# Reshaping a minibinder against ribonuclease VapC

The target is ribonuclease VapC from the Terrabacteria group.

Target sequence: MTPPLLYLLDTNICIFTMNRRPEQVGRRMQEVTSAGHRLGISSVTLHELWYGVRRSGRPDQNAARLSAFVGTLDVFDFGKDAAEAAAQIRAALASSGSPIGPYDVLIAGHAQSLNARVVTNNLGEFAHVPGLRCEDWTREEGEG

Starting binder sequence: MKGMIPFQKIFAIIQILHKKGIINDEEFKELLFQLVQSDVAEEEIDEETKFLTREEQAEKLAQ

Here is the predicted structure of the unmutated complex.
Amino acid sequence: MTPPLLYLLDTNICIFTMNRRPEQVGRRMQEVTSAGHRLGISSVTLHELWYGVRRSGRPDQNAARLSAFVGTLDVFDFGKDAAEAAAQIRAALASSGSPIGPYDVLIAGHAQSLNARVVTNNLGEFAHVPGLRCEDWTREEGEG
Amino acid sequence: MKGMIPFQKIFAIIQILHKKGIINDEEFKELLFQLVQSDVAEEEIDEETKFLTREEQAEKLAQ
Repeated sequence: MTPPLLYLLDTNICIFTMNRRPEQVGRRMQEVTSAGHRLGISSVTLHELWYGVRRSGRPDQNAARLSAFVGTLDVFDFGKDAAEAAAQIRAALASSGSPIGPYDVLIAGHAQSLNARVVTNNLGEFAHVPGLRCEDWTREEGEG
Repeated sequence: MKGMIPFQKIFAIIQILHKKGIINDEEFKELLFQLVQSDVAEEEIDEETKFLTREEQAEKLAQ
């Protein structure tokens, strides 16, 4: 049996899950948790998700949906270790001419500080981060 | 629970069961995942309840 892994979901993966599209995202979440692994999000991601709720057409209904979704996983506070890791990533990417989005660099640093894998639909953005393990749960063999 | 839709009512019941210790943390997370992925959640997703991706939200603000 493999050791437990931690998966840190980016904002869009959370949104796909709550919208139930594409369906393979929810399926992969169930497979990962059934295998004994952990799912989490950064508090940076939580902030983005709550912002989306407050801007939505149905804030009260969507607040309940977000709260239930958050209850299925762990929330990790973005702290000093994450900040230092994110700064190192940002500097390295600037030096190599491959900067990524400002929230993405924070999530990448947070994932590195937690020794977590990032789940994203944007592998190309995160692929610039040396040593970061990433998965795209919107892709599967024979996409159906 | 005035004005609550079915999703909100089911979520509240699950929370009560967990708070009272009737279900443990693992059972709580599993029930919430099932609720989030259920037909109840799907029936409530429309243009007004759809969560926008980061890119979609940015496009809306630029209009």

All structures and binding effects here are computed rather than measured, so they may be mistaken.

## Helix 2 and the binder's long loop

The first candidate puts arginine in place of Lys29 and methionine in place of Gln37, both in the binder's helix 2. Our calculations indicate that the pair favors complex formation. Arg29 keeps lysine's contact with target Thr72 and salt bridge to Asp74, and also reaches target Leu73, touching it and hydrogen-bonding to its backbone. Met37 trades a hydrogen bond to the backbone of target Thr17 for packing against Thr17 and Gly26, while its own backbone still bonds to target Arg20. Either mutation could supply the gain, and both enter the baseline, the best design so far.

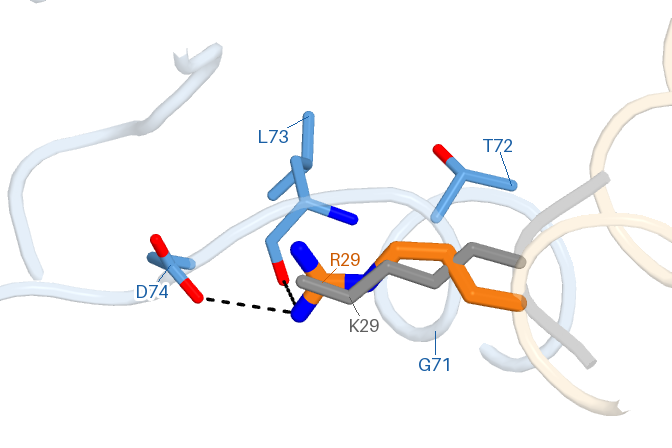
Arginine in place of binder Lys29 near target Thr72, Leu73 and Asp74, with the old side chain gray, the new one orange and target residues blue. Dashes in these pictures mark polar contacts in a single prediction; the text goes by what most predictions agree on, which may be fewer bonds.

The next candidate has glutamate in place of Met37 and valine in place of Thr53. Our model suggests that this severely hinders recognition of the target. In the baseline, Met37 rests against target Thr17 and Gly26, and Thr53 against target Asn12 and Phe16. The variant cannot be placed reliably, so there are no new contacts to compare. Burying a charge at position 37 may be costly, but the valine could also be responsible.

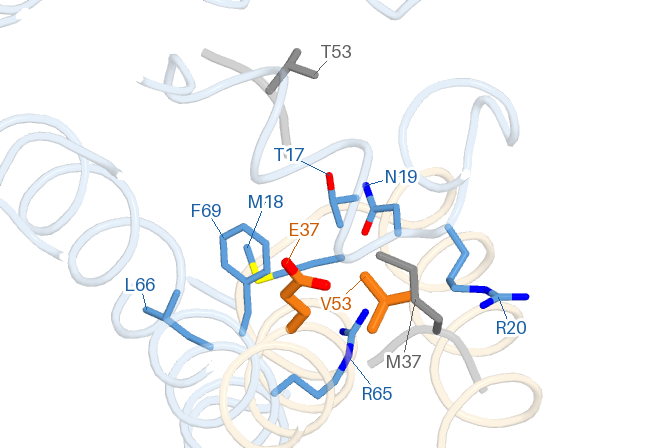
Glutamate in place of binder Met37 and valine in place of Thr53, overlaid on the baseline pose, with target residues including Thr17, Arg20 and Phe69.

Introduced together, glutamate in place of Asp39 and asparagine in place of Phe51 compromise the predicted affinity. Position 39 only grazes target Arg20 with either side chain. Phe51, however, nestles among target Ile15, Met18, Val53, Asn62 and Arg65, with a backbone hydrogen bond to Asn19. Asparagine holds none of these contacts, and the binder shifts. Removing a ring from this partly hydrophobic pocket is the likelier cause, although the pair does not isolate it.

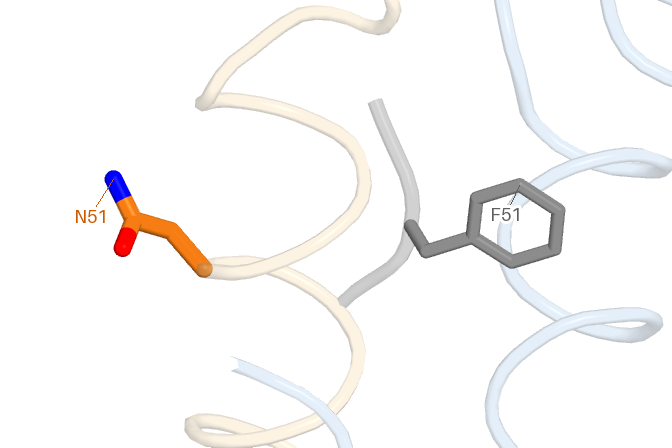
Asparagine in place of binder Phe51, with the earlier binder superimposed on the new pose.

## Helix 1 and the surroundings of helix 2

With tyrosine in place of Phe11 and tryptophan in place of Arg29, the binder's modelled grip is far looser than before. Baseline Phe11 covers target Ala64, Ser67 and Ala68, while Arg29 pairs with target Asp74. Tryptophan cannot form that salt bridge, and tyrosine adds a hydroxyl that needs water or a partner. No dependable structure of the complex emerges, so both explanations remain conjecture.

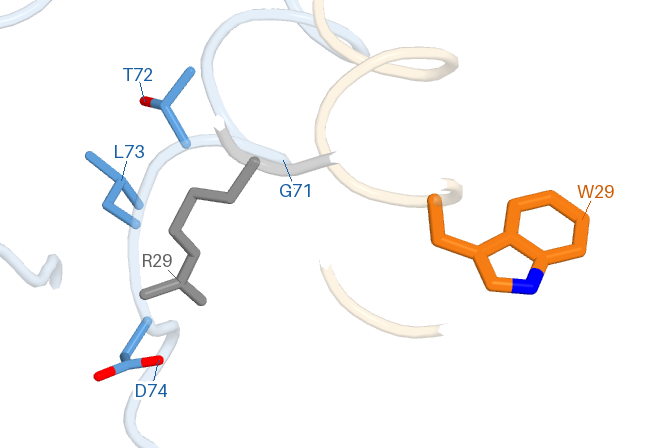
Tryptophan in place of binder Arg29, overlaid on the baseline pose beside target Thr72, Leu73 and Asp74.

Leucine in place of Phe11 is, by our calculations, about neutral toward complex formation. Leucine loses touch with target Ser67 but still covers Ala64 and Ala68. Alanines offer small nonpolar surfaces, which an aliphatic side chain apparently serves about as well as a ring. The baseline keeps Phe11.

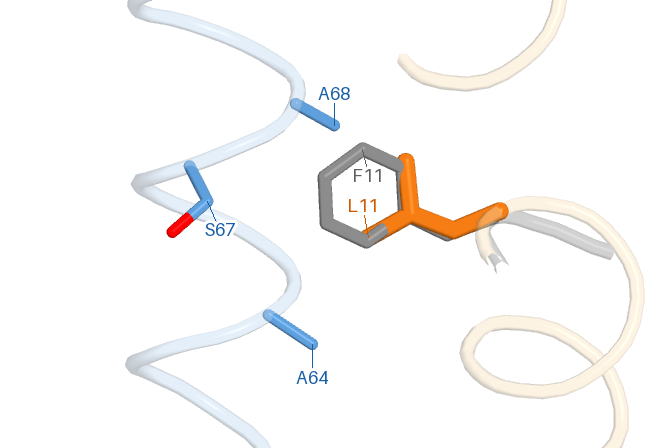
Leucine in place of binder Phe11, facing target Ala64, Ser67 and Ala68.

For glutamate in place of Ser38, our model suggests hindered recognition. Both side chains merely brush target Arg20, but their neighbors rearrange: that arginine's salt bridge passes from binder Glu42 to Asp39, and binder Met37 exchanges target Gly26 for Met29. Another negative charge in this acidic stretch may disturb the existing pairing without adding a useful contact of its own.

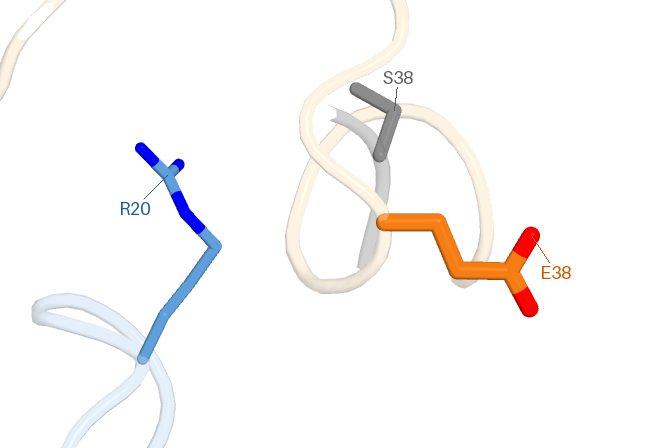
Glutamate in place of binder Ser38, near target Arg20.

## Charged contacts on helices 4 and 2

Introduced into helix 4, aspartate in place of Leu61 greatly improves the predicted affinity. Leucine hardly reaches target Tyr51 and Arg55. Aspartate lies against the tyrosine, hydrogen-bonds to it and forms a salt bridge with the arginine. A carboxylate complements both a hydroxyl donor and a positive charge, which plausibly explains the gain. Asp61 joins the baseline.

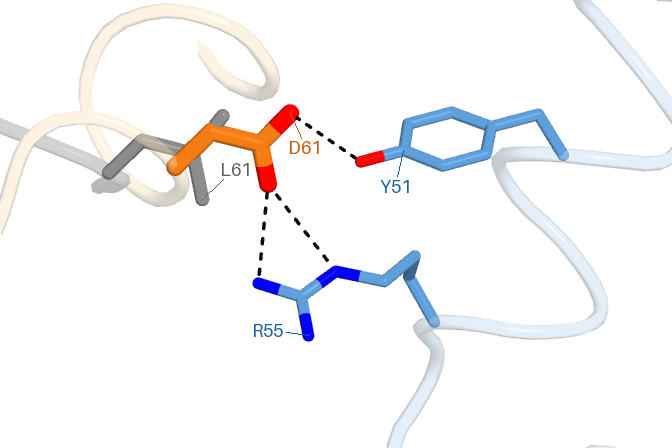
Aspartate in place of binder Leu61, beside target Tyr51 and Arg55.

The candidate with asparagine in place of Arg29 has a much looser predicted grip. Asparagine hydrogen-bonds to the backbone of target Thr72, but gives up arginine's packing against Thr72 and Leu73 and its salt bridge to Asp74. Contacts around target Arg20 also reshuffle, with binder Asp39 again replacing Glu42 as its partner. A short, neutral amide seems a poor substitute for reach and charge.

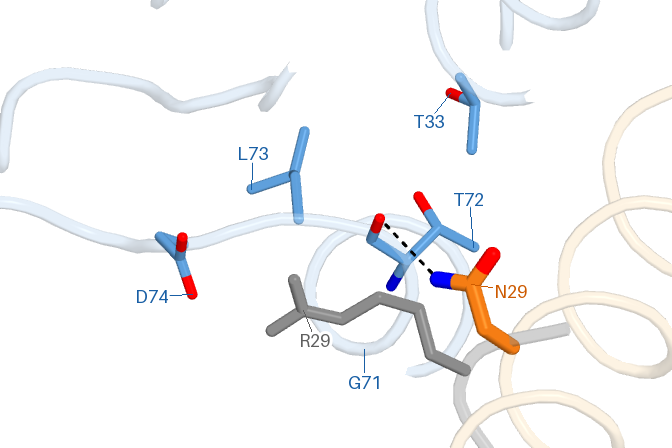
Asparagine in place of binder Arg29, near target Thr72, Leu73 and Asp74.

## The long loop and neighboring surfaces

Another candidate combines tyrosine in place of Phe51 with tryptophan in place of Asp61. Our calculations indicate that this strongly disfavors complex formation. The binder shifts, and its new tyrosine retains target Ile15, Val53 and Asn62 but loses Met18, Arg65 and the backbone bond to Asn19. Tryptophan makes no lasting contact, forfeiting the links to target Tyr51 and Arg55. The hydroxyl may fit the pocket poorly, but its effect cannot be separated from the loss of aspartate.

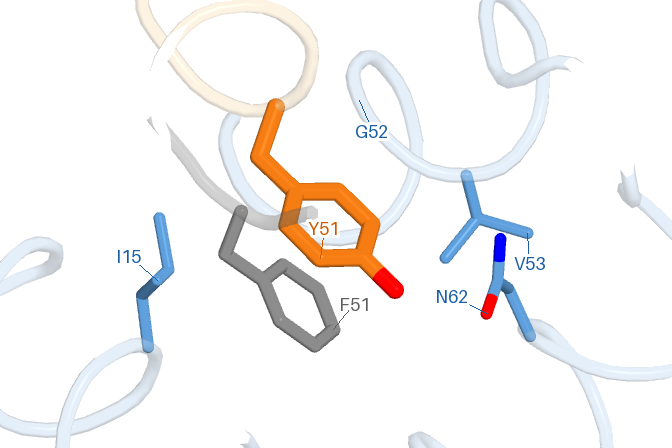
Tyrosine in place of binder Phe51 near target Ile15, Val53 and Asn62, with the earlier binder superimposed on the new pose.

Our model suggests that isoleucine in place of Lys50 has little effect on recognition. Lysine skims target Asn19 and Arg65, whereas isoleucine settles against Asn19. Elsewhere, binder Ser38 gains a backbone hydrogen bond to target Arg20. Added contacts evidently need not improve a prediction, and Lys50 stays.

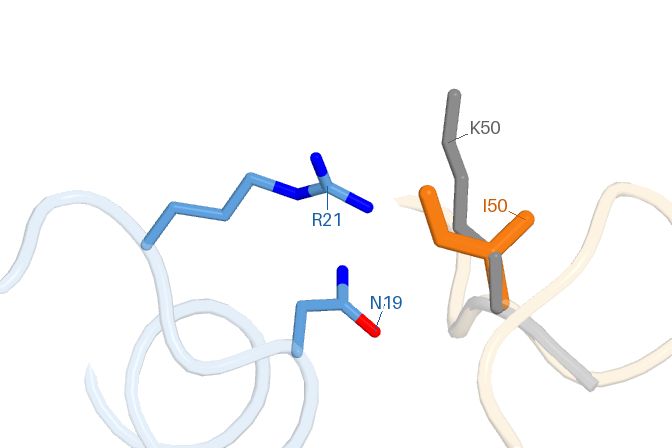
Isoleucine in place of binder Lys50, near target Asn19 and Arg21.

Together, tyrosine in place of Phe7 and glutamate in place of Ile45 badly compromise the computed affinity. Tyr7 preserves the ring's contacts with target Ala64, Arg65 and Ala68. Glu45 abandons isoleucine's packing against target Asn19 and Arg20, and binder Phe11, Leu32 and Phe51 each lose some packing too. This casts suspicion on the charge at position 45, without clearing the tyrosine.

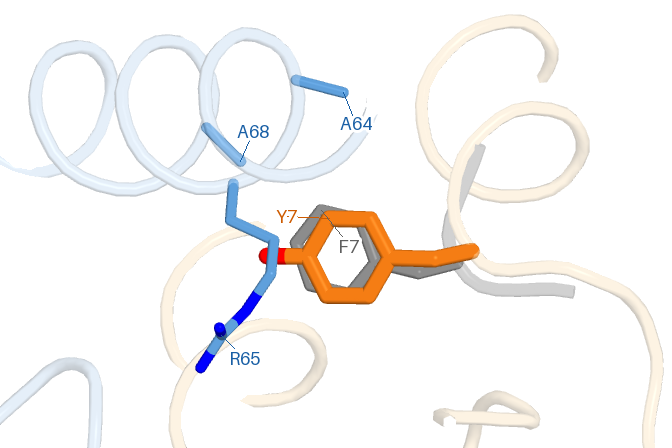
Tyrosine in place of binder Phe7, facing target Ala64, Arg65 and Ala68.

## The helical faces and their edges

With phenylalanine in place of Leu32, the expected grip is far looser than the baseline's. Both residues sit against target Ala68 and Gly71, so the contacts do not explain the drop. Such small target residues let helices approach closely, and one possibility is that a rigid ring is too bulky for the gap.

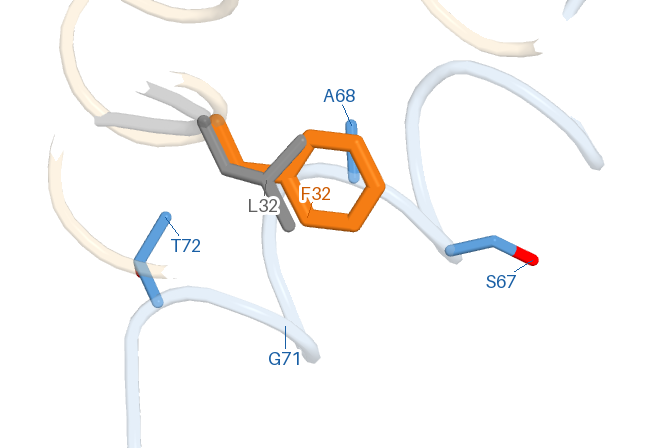
Phenylalanine in place of binder Leu32, beside target Ser67, Ala68, Gly71 and Thr72.

Our calculations indicate that methionine in place of Gln57 is roughly neutral toward complex formation. Methionine keeps glutamine's contact with target Tyr51 and extends to Arg55, while binder Arg29 slips off target Leu73. Position 57 appears to accept either a polar or a nonpolar chain of this length. Gln57 remains in the baseline.

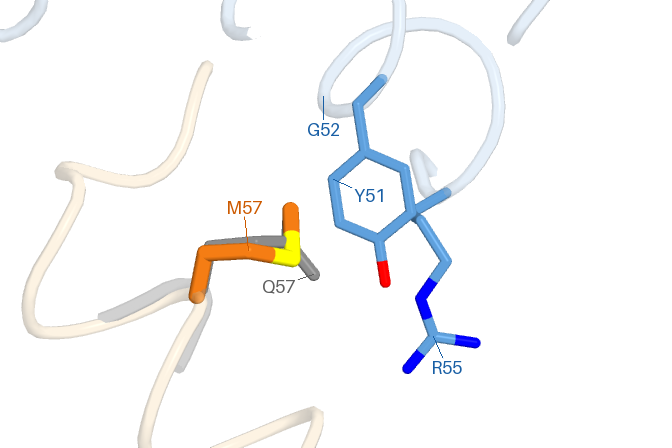
Methionine in place of binder Gln57, near target Tyr51, Gly52 and Arg55.

Glycine in place of Phe11 hinders recognition, our model suggests. With no side chain, the position loses its hold on target Ala64, Ser67 and Ala68, and glycine may also destabilize helix 1. Alongside the tolerated leucine, this implies that the site needs some nonpolar bulk, though not necessarily a ring.

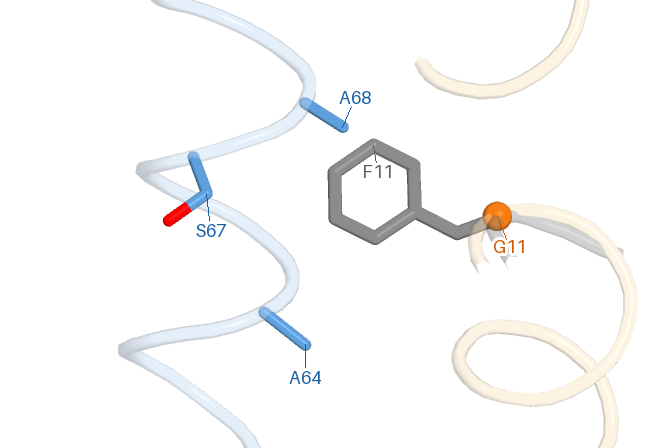
Glycine in place of binder Phe11, opposite target Ala64, Ser67 and Ala68.

Introduced into the binder, threonine in place of Ile5 and leucine in place of Gln34 improve the predicted affinity. Thr5 leans on target Gln61 just as isoleucine does, and position 34 has no stable target contact before or after. The contacts therefore offer no explanation. An effect on the binder's own fold is conceivable, but neither mutation can be credited alone. Both are carried forward.

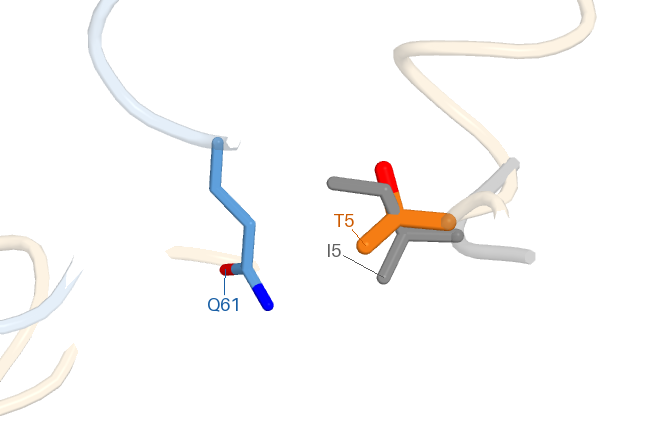
Threonine in place of binder Ile5, beside target Gln61.

The candidate with leucine in place of Arg29 has a looser modelled grip than this baseline. Leucine only grazes target Thr72, losing arginine's packing there and on Leu73, along with the salt bridge to Asp74. As with asparagine, the inference is that a shorter, uncharged side chain leaves this patch poorly served.

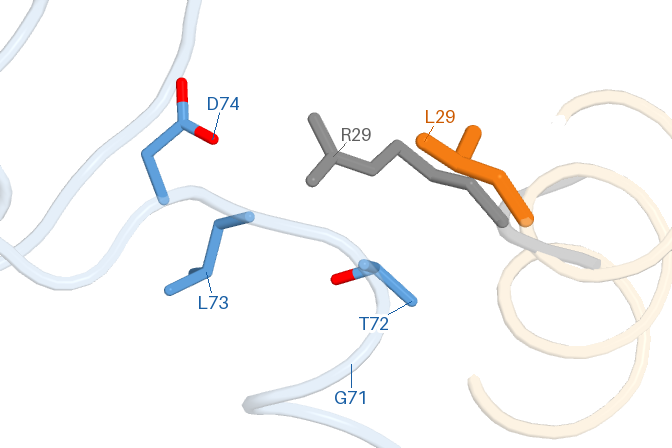
Leucine in place of binder Arg29, near target Thr72, Leu73 and Asp74.

## The whole interface

The best design overall carries Thr5, Arg29, Leu34, Met37 and Asp61. It is predicted to bind far better than the starting design, and its interface is modelled with confidence.

Final binder sequence: MKGMTPFQKIFAIIQILHKKGIINDEEFRELLFLLVMSDVAEEEIDEETKFLTREEQAEKDAQ

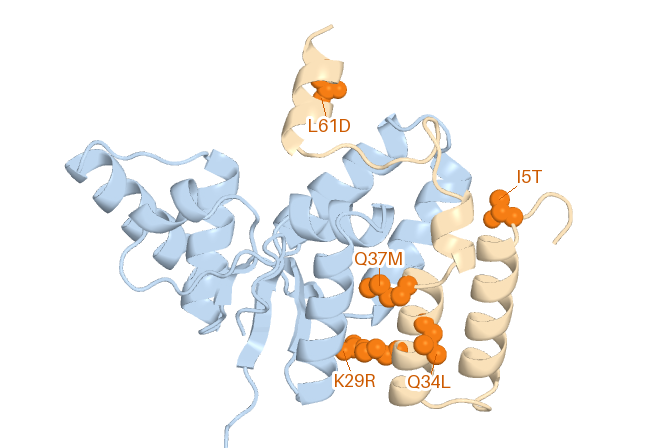
The final complex, with the target pale blue, the binder pale orange and side chains that differ from the start as orange spheres.

The predictions favor nonpolar coverage of the target surface from Ala64 to Thr72, supplied by binder Phe7, Phe11, Leu32, Phe33 and Val36. Position 11 accepts phenylalanine or leucine, whereas position 32 strongly prefers leucine of the two. Binder Phe51 fills the pocket around target Ile15 and Met18, and binder Met37 and Ile45 pack near target Arg20, although the evidence for these three comes from paired mutations.

They also favor complementary charges: a long, positive side chain at binder position 29 for target Asp74, and aspartate at 61 for target Tyr51 and Arg55. Binder Glu42 pairs with target Arg20 and Arg21, binder Glu48 with target Arg58, and binder Arg54 with target Glu48 and Asp104, though no candidate mutates these binder residues.

The predictions argue against shorter, neutral residues at binder position 29, glycine at 11, phenylalanine at 32 and glutamate at 38. More tentatively, they discourage acids at 37 and 45, more polar replacements for Phe51, and tryptophan at 29 or 61.